Mutating an antibody Fv against a PilZ domain-containing protein

The target is a PilZ domain-containing protein from Alphaproteobacteria, possibly a single domain of it: MTRLTIRRGGTKRVRATFFADQGAGIARDLSGLALMVIDQSPNIAPPALVILPPATGGQIEVLWTDEQTAPLKGGAGRVWLTLGFENDSGEREVLPTLTFDVE

The starting Fv is: VH: EVQLVQSGAEVKKPGSSVKVSCKASGGIFLNDYISWVRQAPGQGLEWMGGILIFIGWINYAQKFQGRVTITADESTSTAYMELSSLRSEDTAVYYCARESLLFGEQSISWGQGTLVTVSS VL: NFMLTQPHSVSESPGKTVTISCTRSSGSIGKNIVYWYQQRPGSAPTTVIYRNKKRPSGVPDRFSGSIDSSSNSASLTISGLKTEDEADYYCQSHRGDDYYAVFGGGTKLTVL

The two are predicted to dock like this:
């Protein structure tokens, strides 16, 4: 599995695809879901989030700007982000936490 | 608090163009979906199009395809709607509306409206 | 392409309850987010319901939203009607997967 990194002063863009059936390559329909930050490390502002159109493609995108990454401390620093989906009944699905080594 | 401030009223001749601005303050502009909605006198609300600022993705209502251009300037936190080939039927109040996508935000905010009058 | 159909007008007495319907012509209303807007004469719209049933801060709890999948409709319910509730009300929904928006035709609420 590729190690995730975030470089101080650089734009960081992460795109993820959710599958209804990964073995068959069938994308998850994200229509009607709200994407949100459930929790994150306090050393960085919340990222921009979007469910990429069309939502039937199962794709999301996360962005931190260069201005948001600039104050990060290098060396042993980490950024972590836990995203979630909320459906129209208010039920939340908590996604696996992403961890980024700061460079 | 989120605020949307639109440019002032305009009087235009048929066949010309109008460009209405919508300056957002508060929140994080990159997380916004900005819609443009108009209302002719005595009529209901009509969606014209919208832009996801973060990715620059734009969708236009079929009725306005080819006449409307929606843009944004991230450095000034300002969205724009330009409507060309104006007709008298385009006389309306034009609104911008902002939905923040961050944290499933609750703030769907409306600008104050911009009256565009098209007359000969 | 779809339409959202609202009654043209509704009326009810102060203190009573009114329900405004919003019926989707095609596609499932339950798979799409519904918003409700209030517009008083001469004013910009304001949001009273988002994501089917949630209220923005400052909107009284006498405003509520609901979805009925069997009739493919959304409803705005206003209880304890006040004269200040007299306004035009619009529903709005998306095409489902691409932020393309459709507004209902609007409902004039008269509080008699």
């Amino acid at each position: 599995m590729t190690r995730l990194t975030i470089r101080r002063g650089g734009t960081k863009r992460v795109r993820a695809t959710f599958f209804a059936d990964q073995g068959a390559g069938i994308a998850r329909d994200l229509s009607g879901l709200a994407l949100m930050v459930i929790d994150q490390s306090p050393n960085i502002a919340p990222p921009a989030l979007v469910i990429l159109p069309p939502a039937t493609g199962g794709q999301i995108e996360v962005l931190w700007t260069d201005e948001q990454t600039a104050p990060l401390k290098g060396g042993a620093g980490r950024v972590w982000l836990t995203l979630g989906f909320e459906n129209d009944s208010g039920e939340r699905e908590v996604l696996p936490t992403l961890t980024f080594d700061v460079e | 608090e989120v605020q949307l401030v639109q440019s002032g009223a305009e009087v235009k001749k048929p066949g010309s163009s109008v460009k209405v601005s919508c300056k957002a303050s508060g929140g994080i502009f990159l997380n916004d979906y900005i819609s443009w909605v108009r209302q002719a006198p005595g009529q209901g609300l009509e969606w014209m199009g919208g832009i996801l600022i973060f990715i620059g993705w734009i969708n236009y209502a079929q009725k306005f395809q080819g006449r409307v251009t929606i843009t944004a300037d991230e450095s000034t936190s300002t969205a724009y709607m330009e409507l060309s080939s104006l007709r008298s039927e385009d006389t309306a109040v034009y609104y911008c509306a902002r939905e923040s996508l961050l944290f499933g935000e609750q703030s769907i905010s409306w600008g104050q409206g911009t009256l565009v009058t098209v007359s000969s | 392409n779809f339409m959202l159909t609202q009654p043209h007008s509704v009326s009810e007495s102060p203190g009573k309850t009114v329900t405004i319907s919003c019926t989707r012509s095609s596609g499932s209303i339950g798979k799409n987010i519904v918003y409700w807007y209030q517009q008083r004469p001469g004013s910009a719209p304001t949001t009273v319901i988002y994501r089917n049933k949630k209220r923005p801060s400052g909107v009284p709890d006498r405003f509520s939203g609901s979805i009925d999948s069997s009739s493919n409709s959304a409803s705005l319910t206003i209880s304890g009607l006040k004269t200040e509730d007299e306004a035009d009300y619009y529903c709005q929904s998306h095409r489902g997967d691409d932020y393309y928006a459709v507004f209902g035709g609007g409902t004039k609420l008269t509080v008699l």

Numbering is sequential along each chain, and residues without a heavy-chain or light-chain label are the target's. The heavy chain covers a largely hydrophobic surface around Ala48, Leu49, Val50, Leu52, Pro53 and Leu63. The light chain reaches Pro53 to Thr56 and faces the acidic Asp29, Glu86 and Asp88. Every binding verdict here, like every structure, comes from prediction rather than measurement. Each mutant is built on and compared with the template, the best design so far.

1. Heavy-chain p.Phe54Met/p.Leu102Ile comes with light-chain p.Ile33Ser. The phenylalanine lies across Ala48 to Val50, Glu61 and Leu63, the leucine meets Pro46, and the light-chain isoleucine meets Gly32. Per the model, the combination probably boosts affinity, and it becomes the template. Methionine adds Val62 and serine hydrogen-bonds to Asp88, while packing against Pro46 is lost. Either new contact could explain the gain.

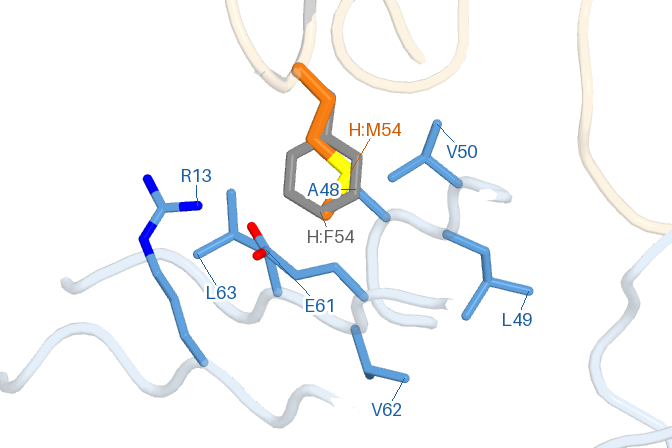
Heavy-chain p.Phe54Met, old side chain gray and new orange, with target residues including Val50, Val62 and Leu63 in blue. Only one of the repeated predictions is pictured each time, with dashes for its possible hydrogen bonds; the text goes by what most predictions agree on, which may be fewer bonds.

2. Heavy-chain p.Ile102Trp, at a position without steady contact, joins light-chain p.Arg51Trp/p.Lys54Glu. The arginine forms salt bridges with Glu86 and Asp88, the lysine with Glu86. The computed result is a large loss in affinity. No reliable pose emerges, but removing positive charges and adding a carboxylate beside these acids is probably costly.

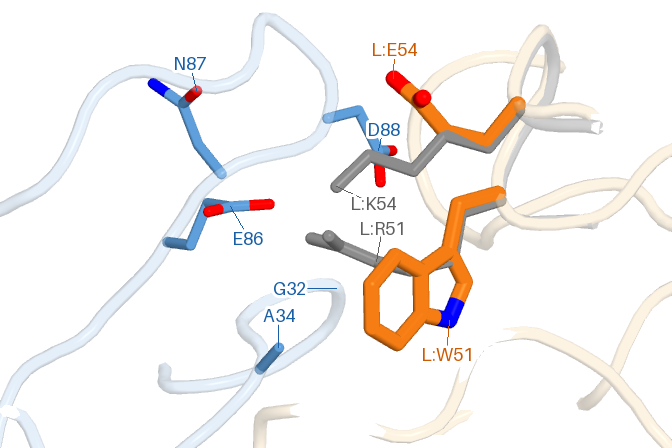
Light-chain p.Arg51Trp/p.Lys54Glu, laid onto the template's pose near Glu86 and Asp88.

3. Heavy-chain p.Ile55Tyr/p.Phe103Leu accompanies light-chain p.Arg51Asn. The isoleucine rests on Leu52, the phenylalanine grazes Leu35 to Val37, and the arginine pairs with Glu86 and Asp88. The predicted hold is far looser. The Fv cannot be placed with confidence, and the lost charge is only one plausible cause.

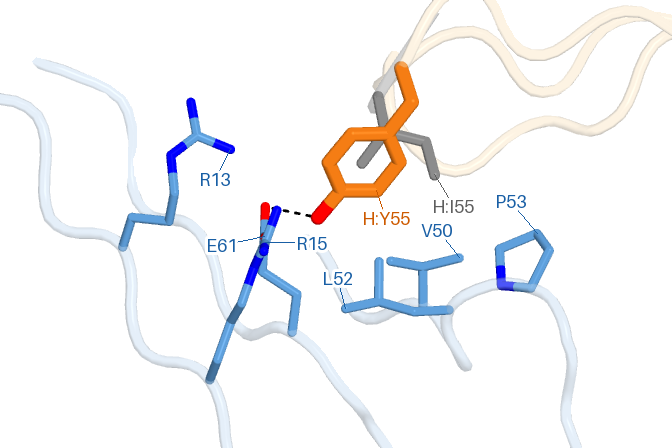
Heavy-chain p.Ile55Tyr with Val50, Leu52 and Pro53.

4. Heavy-chain p.Gly104Pro replaces a CDR-H3 glycine that brushes Ala34 to Met36. With proline installed, the Fv is expected to bind about equally well, so the template stays. Proline makes no steady contact, though heavy-chain Ile102 now reaches Leu49. The loop apparently tolerates a stiffer backbone.

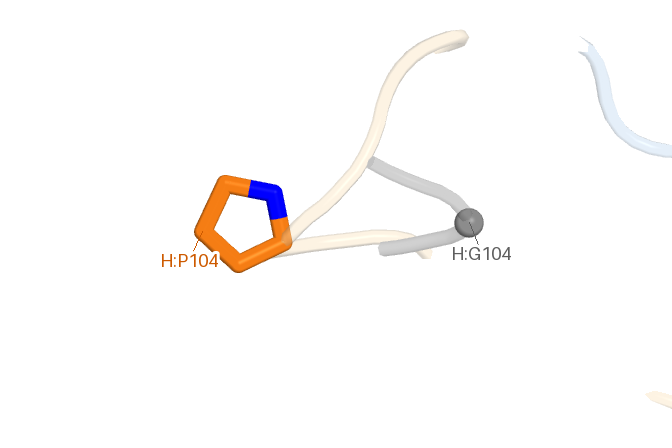
Heavy-chain p.Gly104Pro, with the template laid onto the mutant's pose.

5. Heavy-chain p.Ile55Val/p.Trp57Tyr and light-chain p.Lys54Arg alter the partners of Leu52, Pro53 and Glu86, respectively. Together they have little effect on predicted binding and are not kept. Each contact survives, presumably because each side chain keeps its aliphatic, aromatic or basic character.

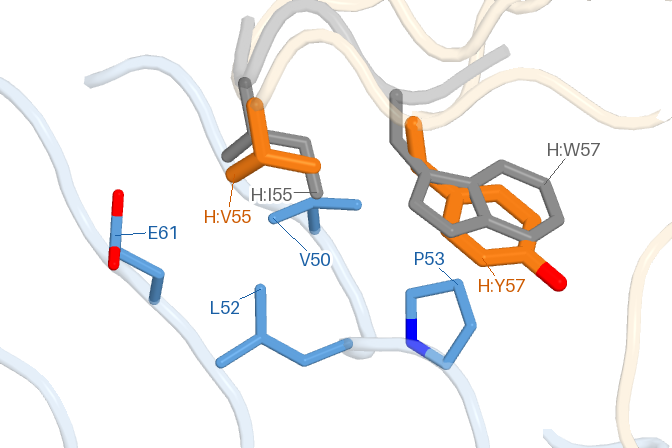
Heavy-chain p.Ile55Val/p.Trp57Tyr beside Leu52 and Pro53.

6. Light-chain p.Asp97Ser changes a CDR-L3 aspartate that lies along Pro54 to Thr56, hydrogen-bonding to Thr56 and, backbone to backbone, to Ala55. By the model's reckoning, this is a weaker binder than the template. Its pose is uncertain, but the shorter, neutral serine may fail to sustain those interactions.

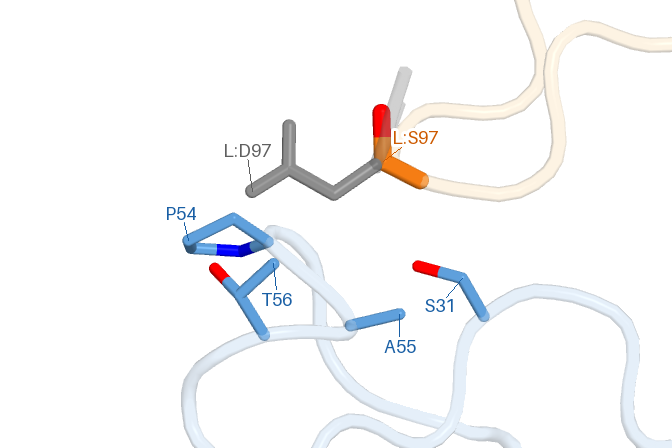
Light-chain p.Asp97Ser with Pro54, Ala55 and Thr56.

7. Heavy-chain p.Asn31Asp/p.Met54Val is paired with light-chain p.Ser33Glu. The asparagine touches Ala48 and bonds to the Leu49 backbone, the methionine spans the hydrophobic strands, and the serine bonds to Asp88. Per the model, affinity probably falls sharply. There is no dependable pose; glutamate may repel Asp88, and valine may lack methionine's reach.

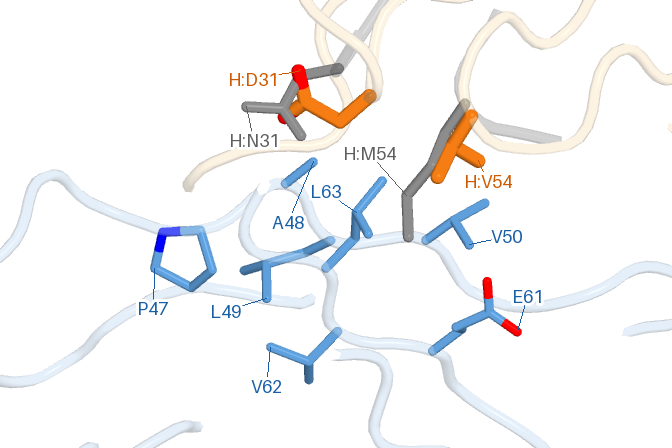
Heavy-chain p.Asn31Asp/p.Met54Val, laid onto the template's pose by Ala48, Leu49 and Leu63.

8. Heavy-chain p.Trp57Tyr returns, now with light-chain p.Asn52Ser. The tryptophan sits against Pro53, and the asparagine hydrogen-bonds to Asp88. The calculation gives a gain in affinity, and both mutations enter the template. Tyrosine retains Pro53, while serine keeps the hydrogen bond and also nestles against Asp88, suggesting that the smaller donor fits better.

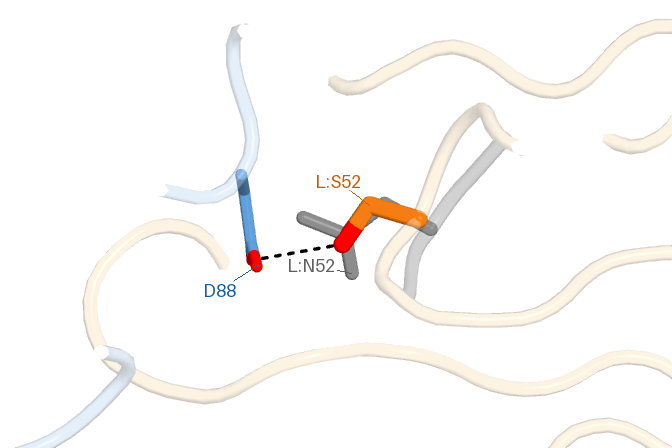
Light-chain p.Asn52Ser beside Asp88.

9. Heavy-chain p.Met54Ala and light-chain p.Arg51Ser shorten the strand-covering methionine and the arginine, which in this template engages Asp88, Ala34 and the Gly32 and Glu86 backbones. The modelled grip is much looser. No trustworthy pose results, and lost packing, lost charge or both could be responsible.

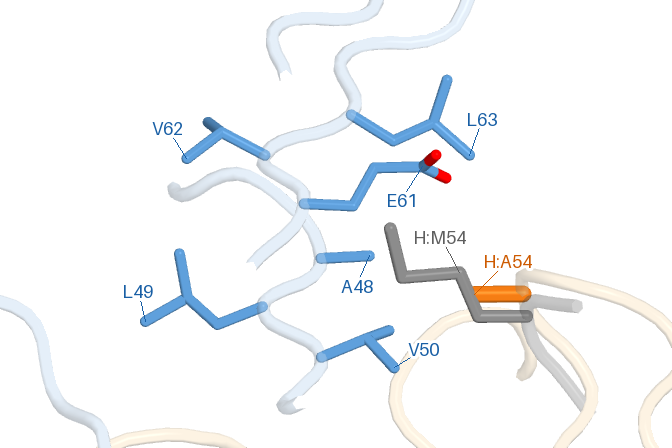
Heavy-chain p.Met54Ala with Ala48 to Val50 and Glu61 to Leu63.

10. Heavy-chain p.Met54Tyr and light-chain p.Ser33Phe/p.Lys54Asn replace that same methionine, the serine on Asp88 and the lysine on Glu86. With these installed, the Fv is predicted to be an inferior binder. Tyrosine hydrogen-bonds to Arg13 and Glu61 but leaves Leu49 and Val62, and phenylalanine covers Gly32 to Ala34, Asn87 and Asp88. Asparagine hardly reaches Glu86, and light-chain Arg51 and Ser52 lose their polar bonds to Asp88. The added bulk seems a poor trade for that network.

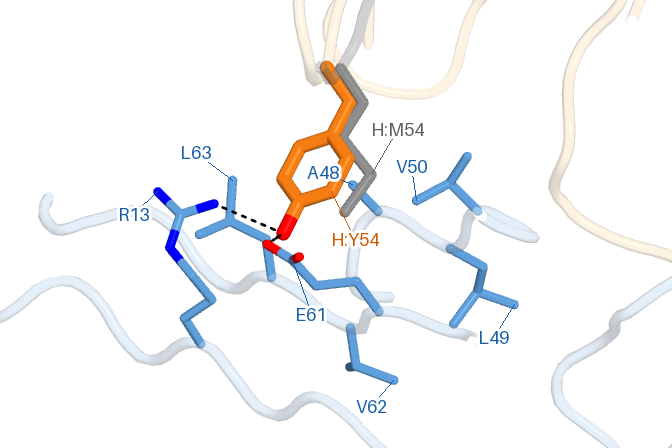
Heavy-chain p.Met54Tyr with Arg13, Val50, Glu61 and Leu63.

11. Heavy-chain p.Asn31Tyr/p.Gly104Asp changes the CDR-H1 asparagine on Ala48 and Leu49, and a glycine with no steady partner. The pair weakens predicted binding. Tyrosine hydrogen-bonds to Gln68 and the Leu63 and Thr65 backbones, while aspartate stays unengaged. The pose shifts and heavy-chain Met54 loses Ala48, Leu49 and Val62, which probably outweighs the new bonds.

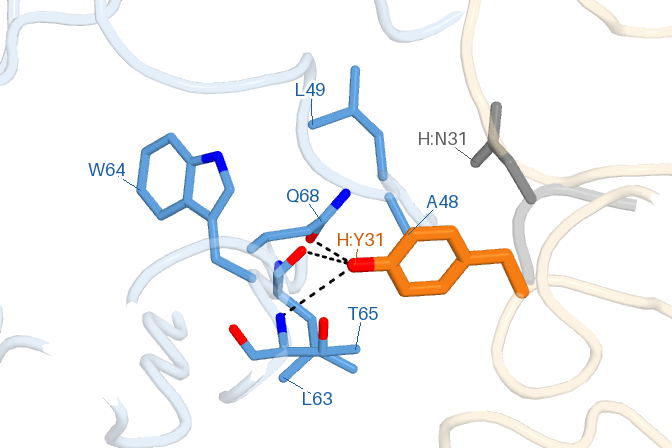
Heavy-chain p.Asn31Tyr with Ala48, Leu63, Thr65 and Gln68.

12. Heavy-chain p.Gln106Val, at a position without steady contact, joins light-chain p.Arg51Leu/p.Lys54Tyr, replacing the salt-bridge partners of Asp88 and Glu86. By the model's reckoning, this mutant is far weaker than the template. Its placement is unreliable, but uncharged side chains probably suit these acids poorly.

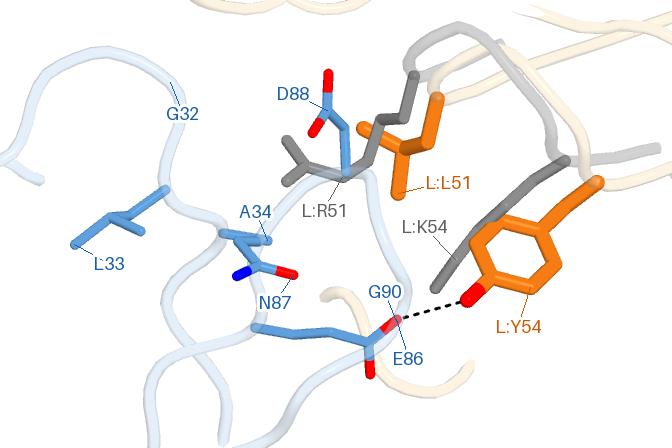
Light-chain p.Arg51Leu/p.Lys54Tyr with Ala34, Glu86 and Asp88.

13. Heavy-chain p.Gly104Pro recurs on the current template, where the glycine has no lasting contact. Per the model, it probably leaves affinity about the same, and it is not retained. Proline finds no partner either, which may explain the indifference.

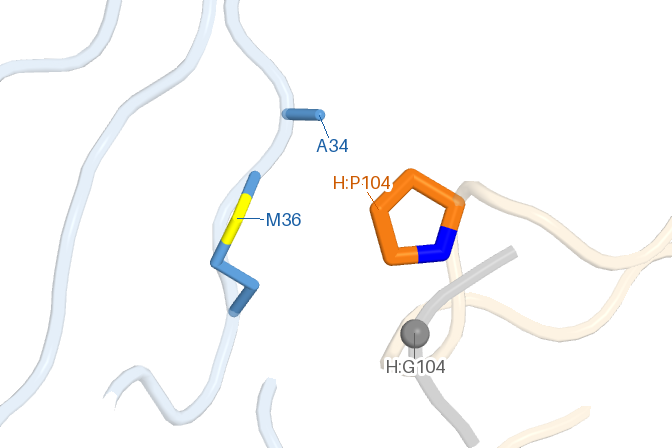
Heavy-chain p.Gly104Pro near Ala34 and Met36, with the template laid onto the mutant's pose.

14. Heavy-chain p.Ile102Gln comes with light-chain p.Asn32His/p.Lys54Arg. The isoleucine skims Pro47, the asparagine skims Ser31 and Asp88, and the lysine pairs with Glu86. Computed affinity is essentially unchanged, and the template stands. Glutamine bonds to the Pro47 backbone, histidine grazes Ser31 and arginine keeps the salt bridge, while light-chain Ser52 loses its packing against Asp88. These small differences may cancel.

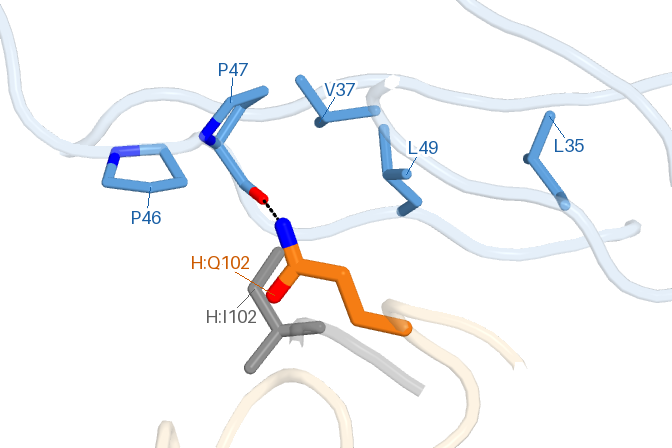
Heavy-chain p.Ile102Gln with Pro46, Pro47 and Leu49.

15. Heavy-chain p.Ile55Phe/p.Tyr57Gly alters the CDR-H2 residues resting on Leu52 and Pro53. The predicted hold is far looser, with no convincing pose. Glycine leaves nothing to cover the proline ring and phenylalanine may crowd Leu52, but their effects cannot be separated.

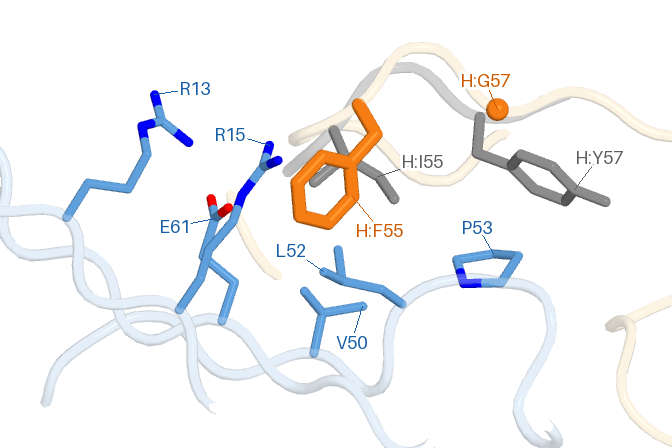
Heavy-chain p.Ile55Phe/p.Tyr57Gly with Val50, Leu52 and Pro53.

16. Heavy-chain p.Tyr57Trp restores the original ring against Pro53. With tryptophan back, the Fv is expected to be a roughly equivalent binder, so tyrosine stays. Pro53 remains covered; light-chain Gly96 gains a bond to Ser31, while light-chain Ser52 and Asp97 lose some packing. Since either ring serves, the gain in mutant 8 probably comes mainly from light-chain p.Asn52Ser.

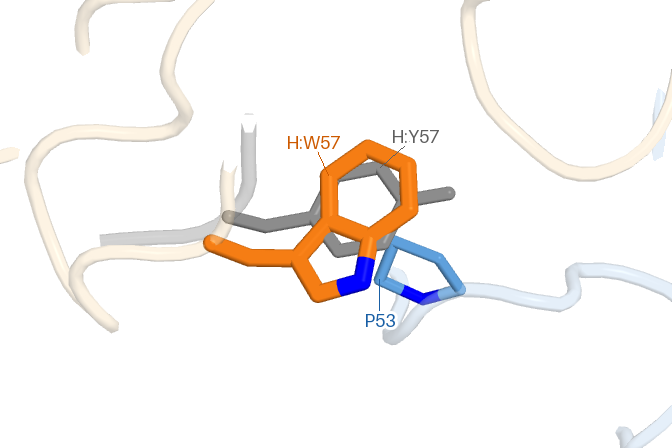
Heavy-chain p.Tyr57Trp beside Pro53.

17. Heavy-chain p.Leu52Tyr accompanies light-chain p.Lys31Ile/p.Arg51His. The leucine contacts Val50 and Pro53, the lysine pairs with Asp29, and the arginine with Asp88. The set greatly weakens modelled binding, and the pose is unresolved. Isoleucine and a mostly neutral histidine would be unlikely to preserve the salt bridges, and tyrosine may be too large.

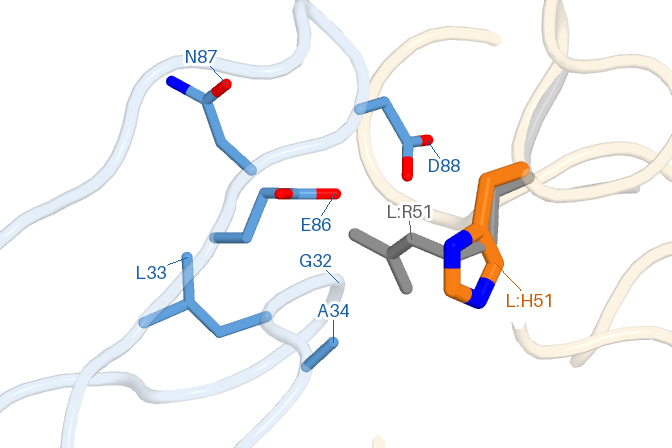
Light-chain p.Arg51His, laid onto the template's pose near Gly32, Glu86 and Asp88.

18. Heavy-chain p.Glu105Arg reverses the charge of a CDR-H3 residue with no steady contact. By the model's reckoning, this is a far stronger binder, and it becomes the template. Arginine forms a salt bridge with Asp88, hydrogen-bonds to the Gly32 backbone and lies against Ala34, while heavy-chain Leu30 picks up Ala48. The likely explanation is that a long, positive side chain replaces an acid near an acidic surface.

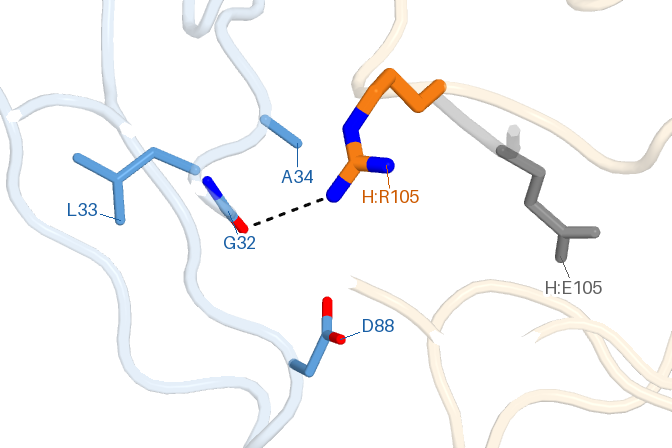
Heavy-chain p.Glu105Arg near Gly32, Ala34 and Asp88, with the previous template laid onto the mutant's pose.

The best design overall is mutant 18, carrying heavy-chain p.Phe54Met/p.Trp57Tyr/p.Leu102Ile/p.Glu105Arg and light-chain p.Ile33Ser/p.Asn52Ser. It is predicted to bind far better than the starting Fv, with moderate confidence in its interface. Its sequence is: VH: EVQLVQSGAEVKKPGSSVKVSCKASGGIFLNDYISWVRQAPGQGLEWMGGILIMIGYINYAQKFQGRVTITADESTSTAYMELSSLRSEDTAVYYCARESLIFGRQSISWGQGTLVTVSS VL: NFMLTQPHSVSESPGKTVTISCTRSSGSIGKNSVYWYQQRPGSAPTTVIYRSKKRPSGVPDRFSGSIDSSSNSASLTISGLKTEDEADYYCQSHRGDDYYAVFGGGTKLTVL

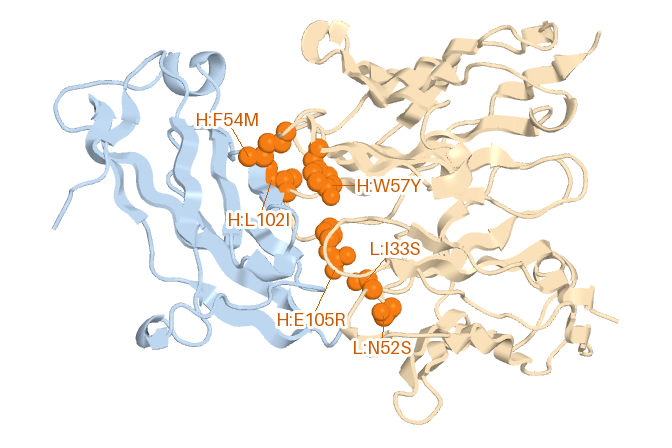
The final complex, with the target pale blue, the Fv pale orange and side chains that differ from the start as orange spheres.

The predictions favor surrounding Asp88 with positive charge and small hydrogen-bond donors: heavy-chain Arg105 and light-chain Arg51, Ser33 and Ser52. The clearest evidence is for heavy-chain Arg105. Every mutant lacking light-chain Arg51 fares far worse, although each carries other mutations too. Glu86 accepts lysine or arginine at light-chain 54, and Pro54 to Thr56 prefers aspartate to serine at light-chain 97.

On the hydrophobic side, they favor a flexible methionine at heavy-chain 54 across the strands, aliphatic residues at heavy-chain 52 and 55, and tyrosine or tryptophan at heavy-chain 57 over Pro53, mostly on the evidence of combined mutations. They argue against trimming away that packing, putting acids near Asp88, and adding bulky rings whose new contacts displace existing ones.